Designing a minibinder against a Leucobacter tail assembly chaperone

The target was a tail assembly chaperone from Leucobacter, or possibly one domain of it.

Target sequence: MTETTRTKSAKKPADHKPANTATVKVKYAGAEFEVPVGAASSARLLRLLEKNAIAAAIERLIGDDGYDRLLDAIEDGFGTDDMEKVAEFLGKALEAAGAKN

Starting binder sequence: SPEFQRRARELLEEAQRRYLRAIAANPGGAGMAAMQLVSFIVKNLRKVARELGISDEEFRETAAHLIVEFLSFAKRARRAAGLGEDEADDDDNN

Folding the sequences together gives this model.
């Protein structure tokens, strides 16, 4: 019992993304995701999108496990994971992170 | 830069037209088409920014706006064509 609660909750410290702490919540497929404010204009995100590196782009938006979490949510909600749902999520997340402040 | 913003608008409109043709030709590929056109937007906007000497900041801000506007357009276009989820899954994003 003791150790299982640590690893995933070591939650903040270890590979913690850099500081900028403000996030917005984005709901999709019955789950909630936190997206950093300002992420829509990140130079690294734009480079990933330019290369069509979709998984890496999503992980930059919602964390290292984020793509798998998104796909799990999509499968749970729609029965299959497909790129249409990923693209829809991306649009929602970028709008929430950049255009709506 | 007004010239940059005009070129950005033209690029967005072209991407929107390409998206409509793509989903008409292959409705099952709508998600992939949207992502490919996001890549197209960023690639071409970067080329224009380099041609016009646009600052990295203006480029990034403009790219972000075009991507958001394009993906919003793509969502509406899929729904208008009957390809996406009905409205039930589309509560306001926040």
């Amino acid at each position: 019992m003791t150790e299982t609660t640590r690893t995933k909750s070591a939650k903040k410290p270890a590979d913690h993304k850099p500081a900028n702490t403000a996030t917005v919540k984005v709901k999709y497929a019955g789950a909630e995701f936190e997206v950093p404010v300002g992420a829509a204009s990140s130079a690294r995100l734009l480079r990933l999108l330019e290369k069509n590196a979709i998984a890496a782009a999503i992980e930059r938006l919602i964390g290292d496990d984020g793509y798998d979490r998104l796909l799990d949510a999509i499968e749970d909600g729609f029965g299959t994971d497909d790129m249409e749902k990923v693209a829809e999520f991306l649009g929602k997340a970028l709008e929430a992170a950049g255009a709506k402040n | 830069s007004p010239e940059f913003q005009r070129r950005a608008r033209e690029l967005l409109e072209e991407a929107q037209r390409r998206y409509l043709r793509a989903i008409a030709a292959n409705p099952g590929g709508a998600g992939m088409a949207a992502m490919q056109l996001v890549s197209f937007i960023v690639k071409n906007l970067r080329k224009v920014a380099r041609e016009l000497g646009i600052s990295d900041e203006e480029f990034r801000e403009t790219a972000a706006h075009l991507i958001v506007e394009f993906l919003s357009f793509a969502k509406r276009a899929r729904r208008a064509a009957g390809l996406g989820e009905d409205e039930a899954d589309d509560d306001d994003n926040n």

All structures here were computer models, and every effect on binding was predicted from them rather than measured.

Trial 1. K75R/R78E changed the binder's third helix, where K75 lay against the target's E88 and R78 formed a salt bridge with the target's E84. The predicted affinity trailed that of the starting design, which remained the best design so far. R75 kept the contact with E88, but E78 put a negative charge beside E84. Trading attraction for repulsion was the likelier cause, though the swaps were not separated here.

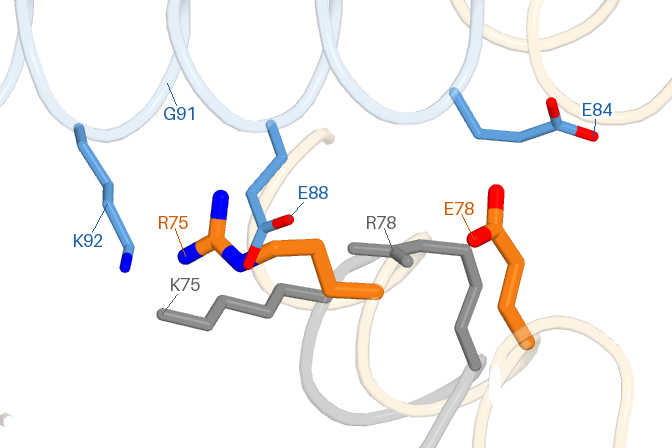
K75R/R78E near the target's E84 and E88, with old side chains in gray, new ones in orange and target residues in blue. Dashes in these pictures mark polar contacts in a single prediction; the description keeps to bonds found in a majority of the models.

Trial 2. L71V/G84N altered the binder's L71, which packed against the target's L90 and G91 from the third helix, and the loop residue G84, which grazed the target's E84. In the model, this variant fell far short of the best design so far and was dropped. The binder shifted, V71 reached only G91, and N84 made no lasting contact. The shorter valine may have left a hydrophobic gap, but losing a flexible glycine could also have mattered.

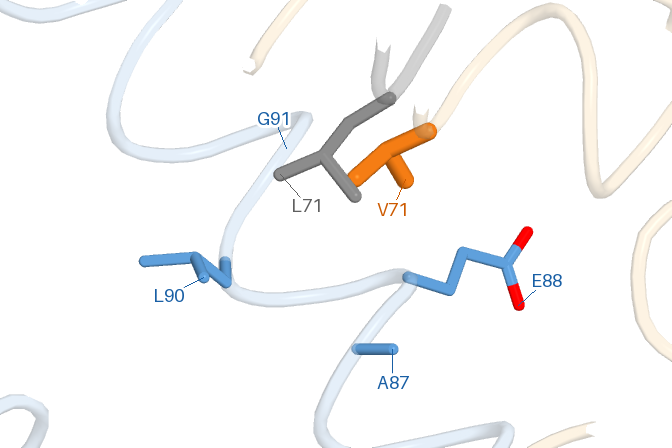
L71V beside the target's A87, E88, L90 and G91.

Trial 3. V42E/R78W replaced the binder's V42, which rested on the target's E50 from the second helix, and R78, the partner of the target's E84. Swapping these in was predicted to leave a far weaker binder, and neither was kept. The model could not place the variant reliably, so its contacts were unknown. A glutamate facing E50 would be expected to repel it, and the bulky tryptophan may have added trouble.

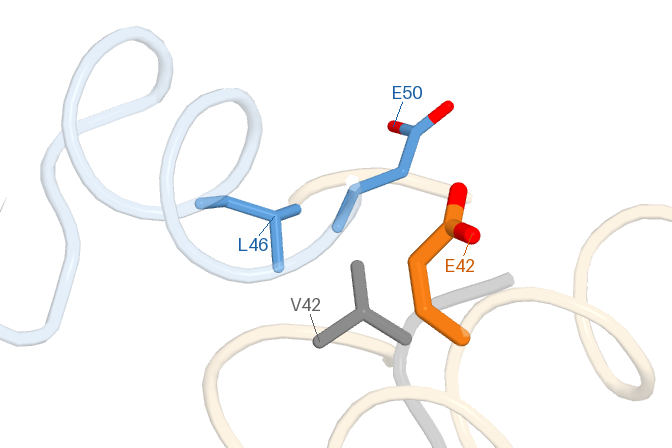
V42E beside the target's L46 and E50.

Trial 4. V42F/R60Q changed the same valine over the target's E50, along with R60 in the binder's third helix. R60 hydrogen-bonded to the backbone of the target's S41 and packed against S41, A43 and L46. The computed affinity lay far below that of the best design so far, and the pair was discarded. No trustworthy binding geometry emerged. Phenylalanine may have been too large, glutamine may have lacked arginine's reach, or both.

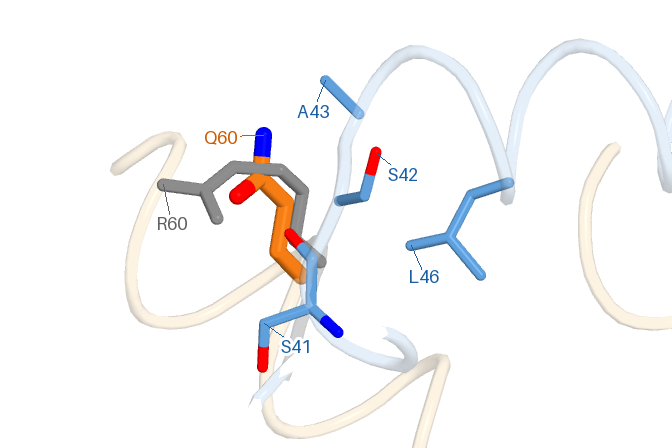
R60Q beside the target's S41, S42, A43 and L46.

Trial 5. S39Y/N94D replaced S39 in the binder's second helix, which touched the target's E50 and hydrogen-bonded to its backbone, and the binder's last residue, N94, which had no stable contact. The variant's predicted binding badly underperformed the best design so far, and it was set aside. Its position on the target was again uncertain. A large ring so near the target's backbone was the more plausible culprit, although the added charge could not be excluded.

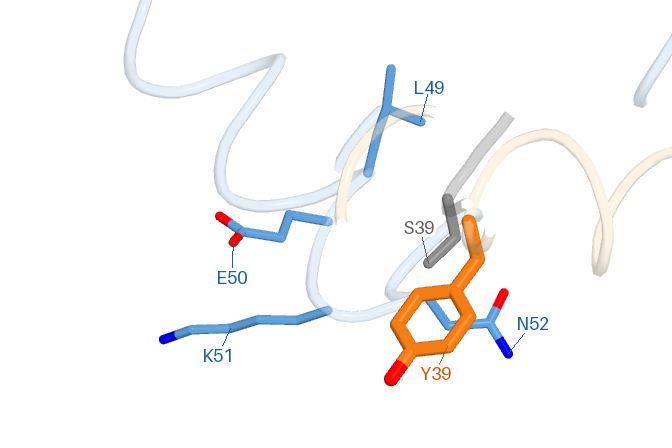
S39Y beside the target's L49, E50, K51 and N52.

Trial 6. S39N/N93D again changed the serine bonded to the backbone of the target's E50, together with the binder's tail residue N93, which brushed the target's K92. These swaps left a weaker predicted binder and were not kept. N39 hydrogen-bonded to the backbones of the target's L49 and E50 but lost the packing on E50, while D93 held no contact. The added bond did not guarantee a gain, perhaps because asparagine fitted less snugly or suited the helix poorly.

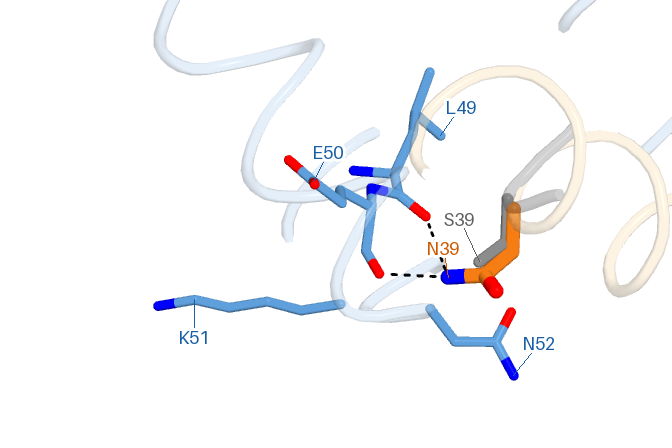
S39N beside the target's L49, E50, K51 and N52.

Trial 7. V42P/A64G changed the binder's V42, over the target's E50, and A64, which sat against the target's A40 and S41 from the third helix. The modelled affinity trailed that of the best design so far, so both were dropped. P42 still met E50, but G64 only skimmed its partners. The binder moved, and its S39 lost its packing on E50 while gaining a bond to the backbone of the target's L49. Proline and glycine both tend to destabilize helices, so either could have been responsible.

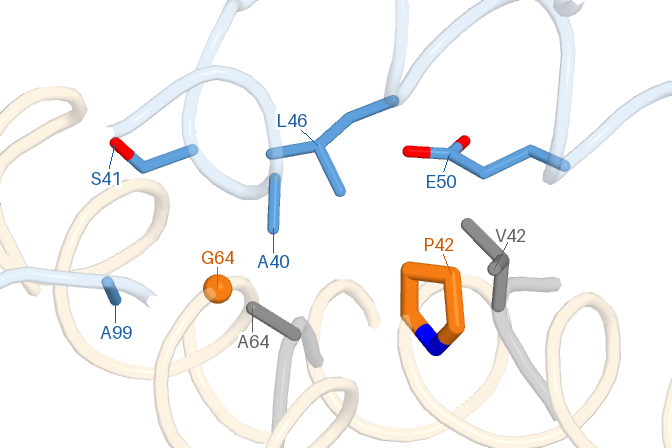
V42P/A64G near the target's A40, S41, L46 and E50.

Trial 8. Q36V/R78L replaced Q36 in the binder's second helix, which lightly touched the target's N52, and R78, salt-bridged to the target's E84. The variant's predicted binding roughly paralleled the best design so far, which stayed in place. V36 remained marginal, and L78 packed against E84 without a charge. The salt bridge therefore seemed dispensable, suggesting that the glutamate of trial 1 cost more through repulsion than through the lost pairing.

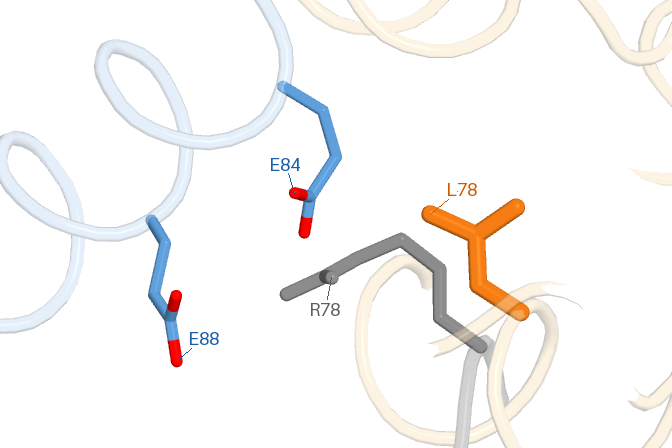
R78L beside the target's E84 and E88.

Trial 9. L83A shortened a residue in the loop after the binder's third helix, where leucine made only glancing contact with the target's E84. Swapping in alanine was predicted to give a stronger binder, and this became the best design so far. A83 had no persistent contact with the target, so the contacts did not explain the gain.

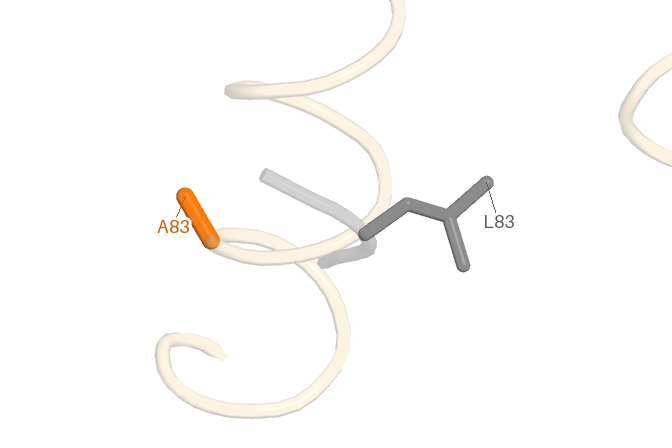
L83A, with the old binder overlaid on the new pose and no target residue near enough to draw.

Trial 10. G29R/G31H, added to the L83A design, replaced glycines around the start of the binder's second helix. The loop residue G29 had no regular partner, and G31 grazed the target's M83, E84 and A87. The predicted affinity exceeded that of the best design so far, and both swaps were carried forward. R29 formed a salt bridge with the target's D82, while H31 packed against the target's E84, A87 and E88. The backbones of binder residues 30 to 32 now hydrogen-bonded to E84, and the binder's M32 met the target's I54, although the third helix gave up some packing on the target's E88, L90 and L94. The exposed amides at the start of a helix suit a carboxylate, which may explain the gain, but neither swap was tested alone.

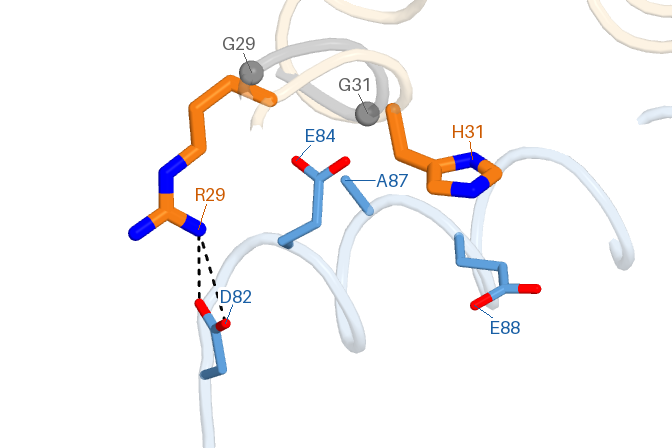
G29R/G31H near the target's D82, E84, A87 and E88, with the old binder overlaid on the new pose.

Trial 11. S39Q lengthened the binder's serine that lay against the target's E50 and bonded to its backbone. In the model, the variant's binding about matched the best design so far, and serine stayed. Q39 preserved both interactions and also reached the target's N52, with small contact gains elsewhere. Unlike asparagine, glutamine kept the packing on E50, and it is more flexible than tyrosine, which may be why it was tolerated.

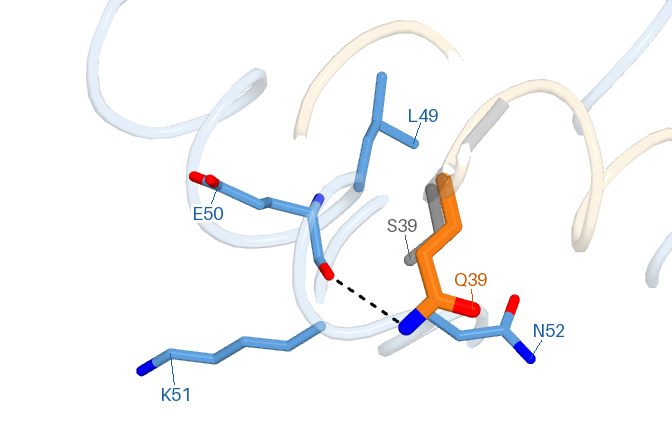
S39Q beside the target's L49, E50, K51 and N52.

Trial 12. R29H/A30V changed the binder's R29, paired with the target's D82, and A30, whose backbone bonded to the target's E84. These swaps left about an equally good predicted binder and were not adopted. H29 lost the salt bridge and only brushed E84, whereas V30 kept the backbone bond, which needs no particular side chain. The pairing with D82 apparently contributed little.

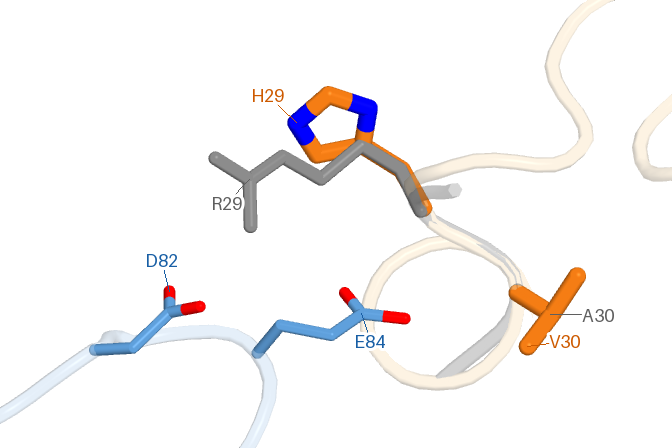
R29H/A30V near the target's D82 and E84.

Trial 13. R29L/A30S altered the same binder residues, the partners of the target's D82 and E84. The computed affinity roughly equalled that of the best design so far, which was retained. L29 made only slight contact with E84, and S30 maintained the backbone bond. With even leucine tolerated at position 29, the gain in trial 10 probably did not depend on arginine's charge.

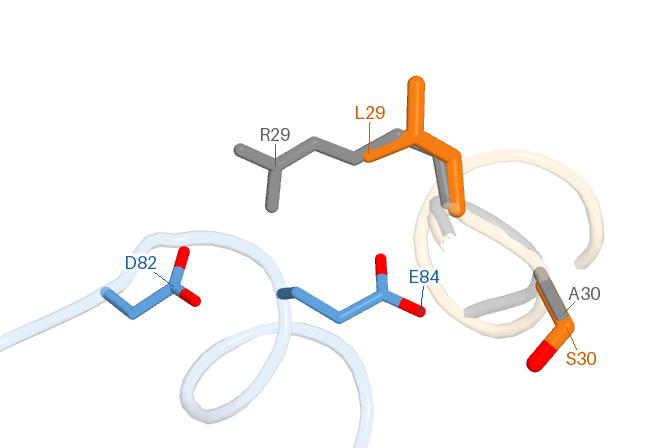
R29L/A30S near the target's D82 and E84.

Trial 14. K75R was tried alone, at a third-helix lysine of the binder that by now formed a salt bridge with the target's E95. The variant's predicted binding paralleled the best design so far, and lysine stayed. R75 made the same bridge, so either positive side chain seemed to serve. This pointed further toward R78E as the problem in trial 1, although the contacts had changed since then.

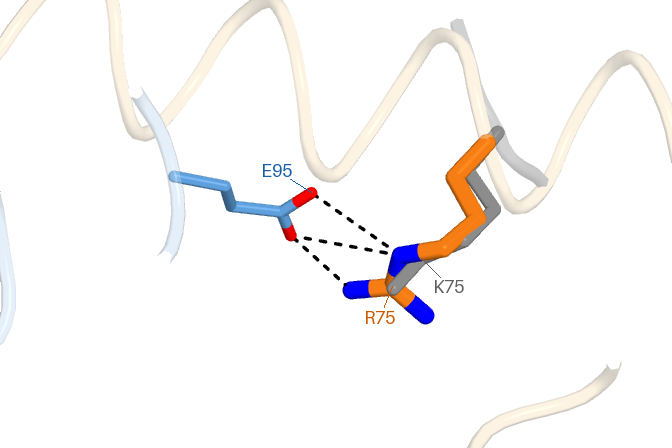
K75R beside the target's E95.

Trial 15. M35F replaced a methionine in the binder's second helix that packed against the target's hydrophobic I54 and L90. Swapping in phenylalanine was predicted to leave a far weaker binder, and it was rejected. F35 kept I54 and met the target's M83, V86 and A87, but lost L90. Despite some gains elsewhere, the binder's A30 lost its backbone bond to the target's E84, and H31 came away from the target's A87 and E88. The rigid ring probably fitted where the flexible methionine had only by displacing the start of the helix.

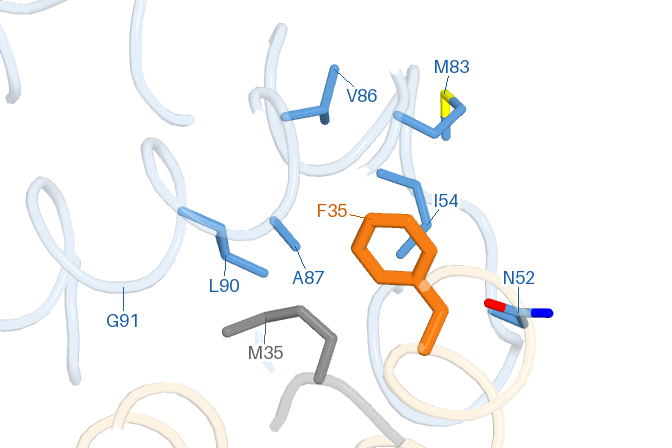
M35F among the target's I54, M83, V86, A87 and L90.

Trial 16. H31S/K43R changed both ends of the binder's contact along the second helix. H31 lay against the target's E84, A87 and E88 with its backbone bonded to E84, and K43 touched the target's E50. The modelled affinity was about level with that of the best design so far, so neither swap was taken up. S31 preserved those contacts and added a side-chain hydrogen bond to E84, while R43 stayed on E50. Backbone placement at position 31 seemed to matter more than the histidine ring.

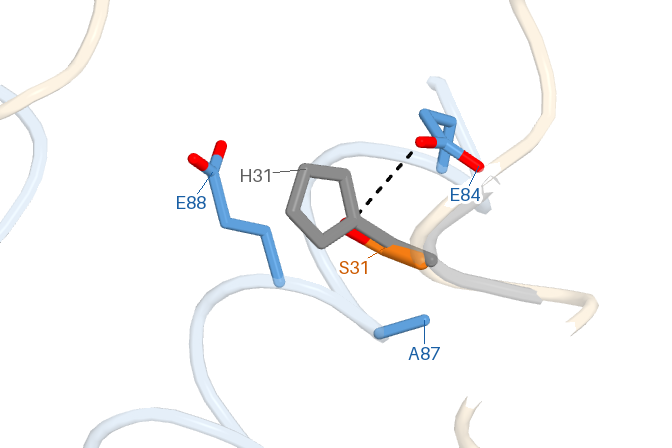
H31S beside the target's E84, A87 and E88.

Trial 17. S72T added a methyl group to a serine in the binder's third helix that just reached the target's E95. The variant's predicted binding was on a par with the best design so far, and serine was retained. T72 hydrogen-bonded to E95, but such a bond may gain little when water can satisfy the same groups.

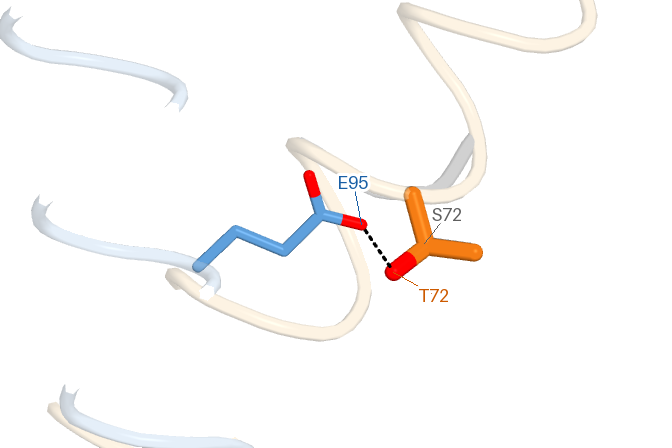
S72T beside the target's E95.

The best design overall was that of trial 10, carrying G29R/G31H/L83A. It was predicted to bind far better than the starting design, and its interface was modelled with confidence.

Final binder sequence: SPEFQRRARELLEEAQRRYLRAIAANPGRAHMAAMQLVSFIVKNLRKVARELGISDEEFRETAAHLIVEFLSFAKRARRAAGAGEDEADDDDNN

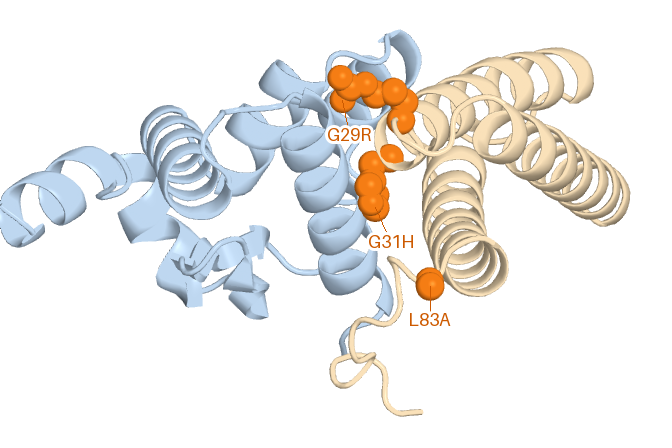
The whole final complex, with the target in pale blue, the binder in pale orange and the side chains that differ from the start as orange spheres.

The predictions favored a binder that covered the target's hydrophobic residues with aliphatic side chains. The binder's M32 and M35 lay on the target's I54, with M35 also on L90, while the binder's V38, V42 and A63 covered L49 and L46, and its I67 and L71 covered L94. Flexible methionine was strongly preferred to phenylalanine at position 35. Keeping the binder's V42, R60, A64 and L71 also looked prudent, though each was changed only in a paired swap.

Among polar contacts, the predictions favored the backbone of binder residues 30 to 32 facing the target's E84, with some freedom in the side chains at 29 to 31. Serine or glutamine at binder position 39 suited the backbone of the target's E50, and lysine or arginine at 75 suited its E95. The salt bridges from binder positions 29 and 78 appeared optional, and alanine was preferred to leucine at 83 for reasons the contacts did not reveal. The features to avoid, inferred mostly from paired swaps, were negative charges facing the target's E50 or E84, aromatic rings at binder positions 35, 39 and 42, and proline or glycine in the middle of the contacting helices.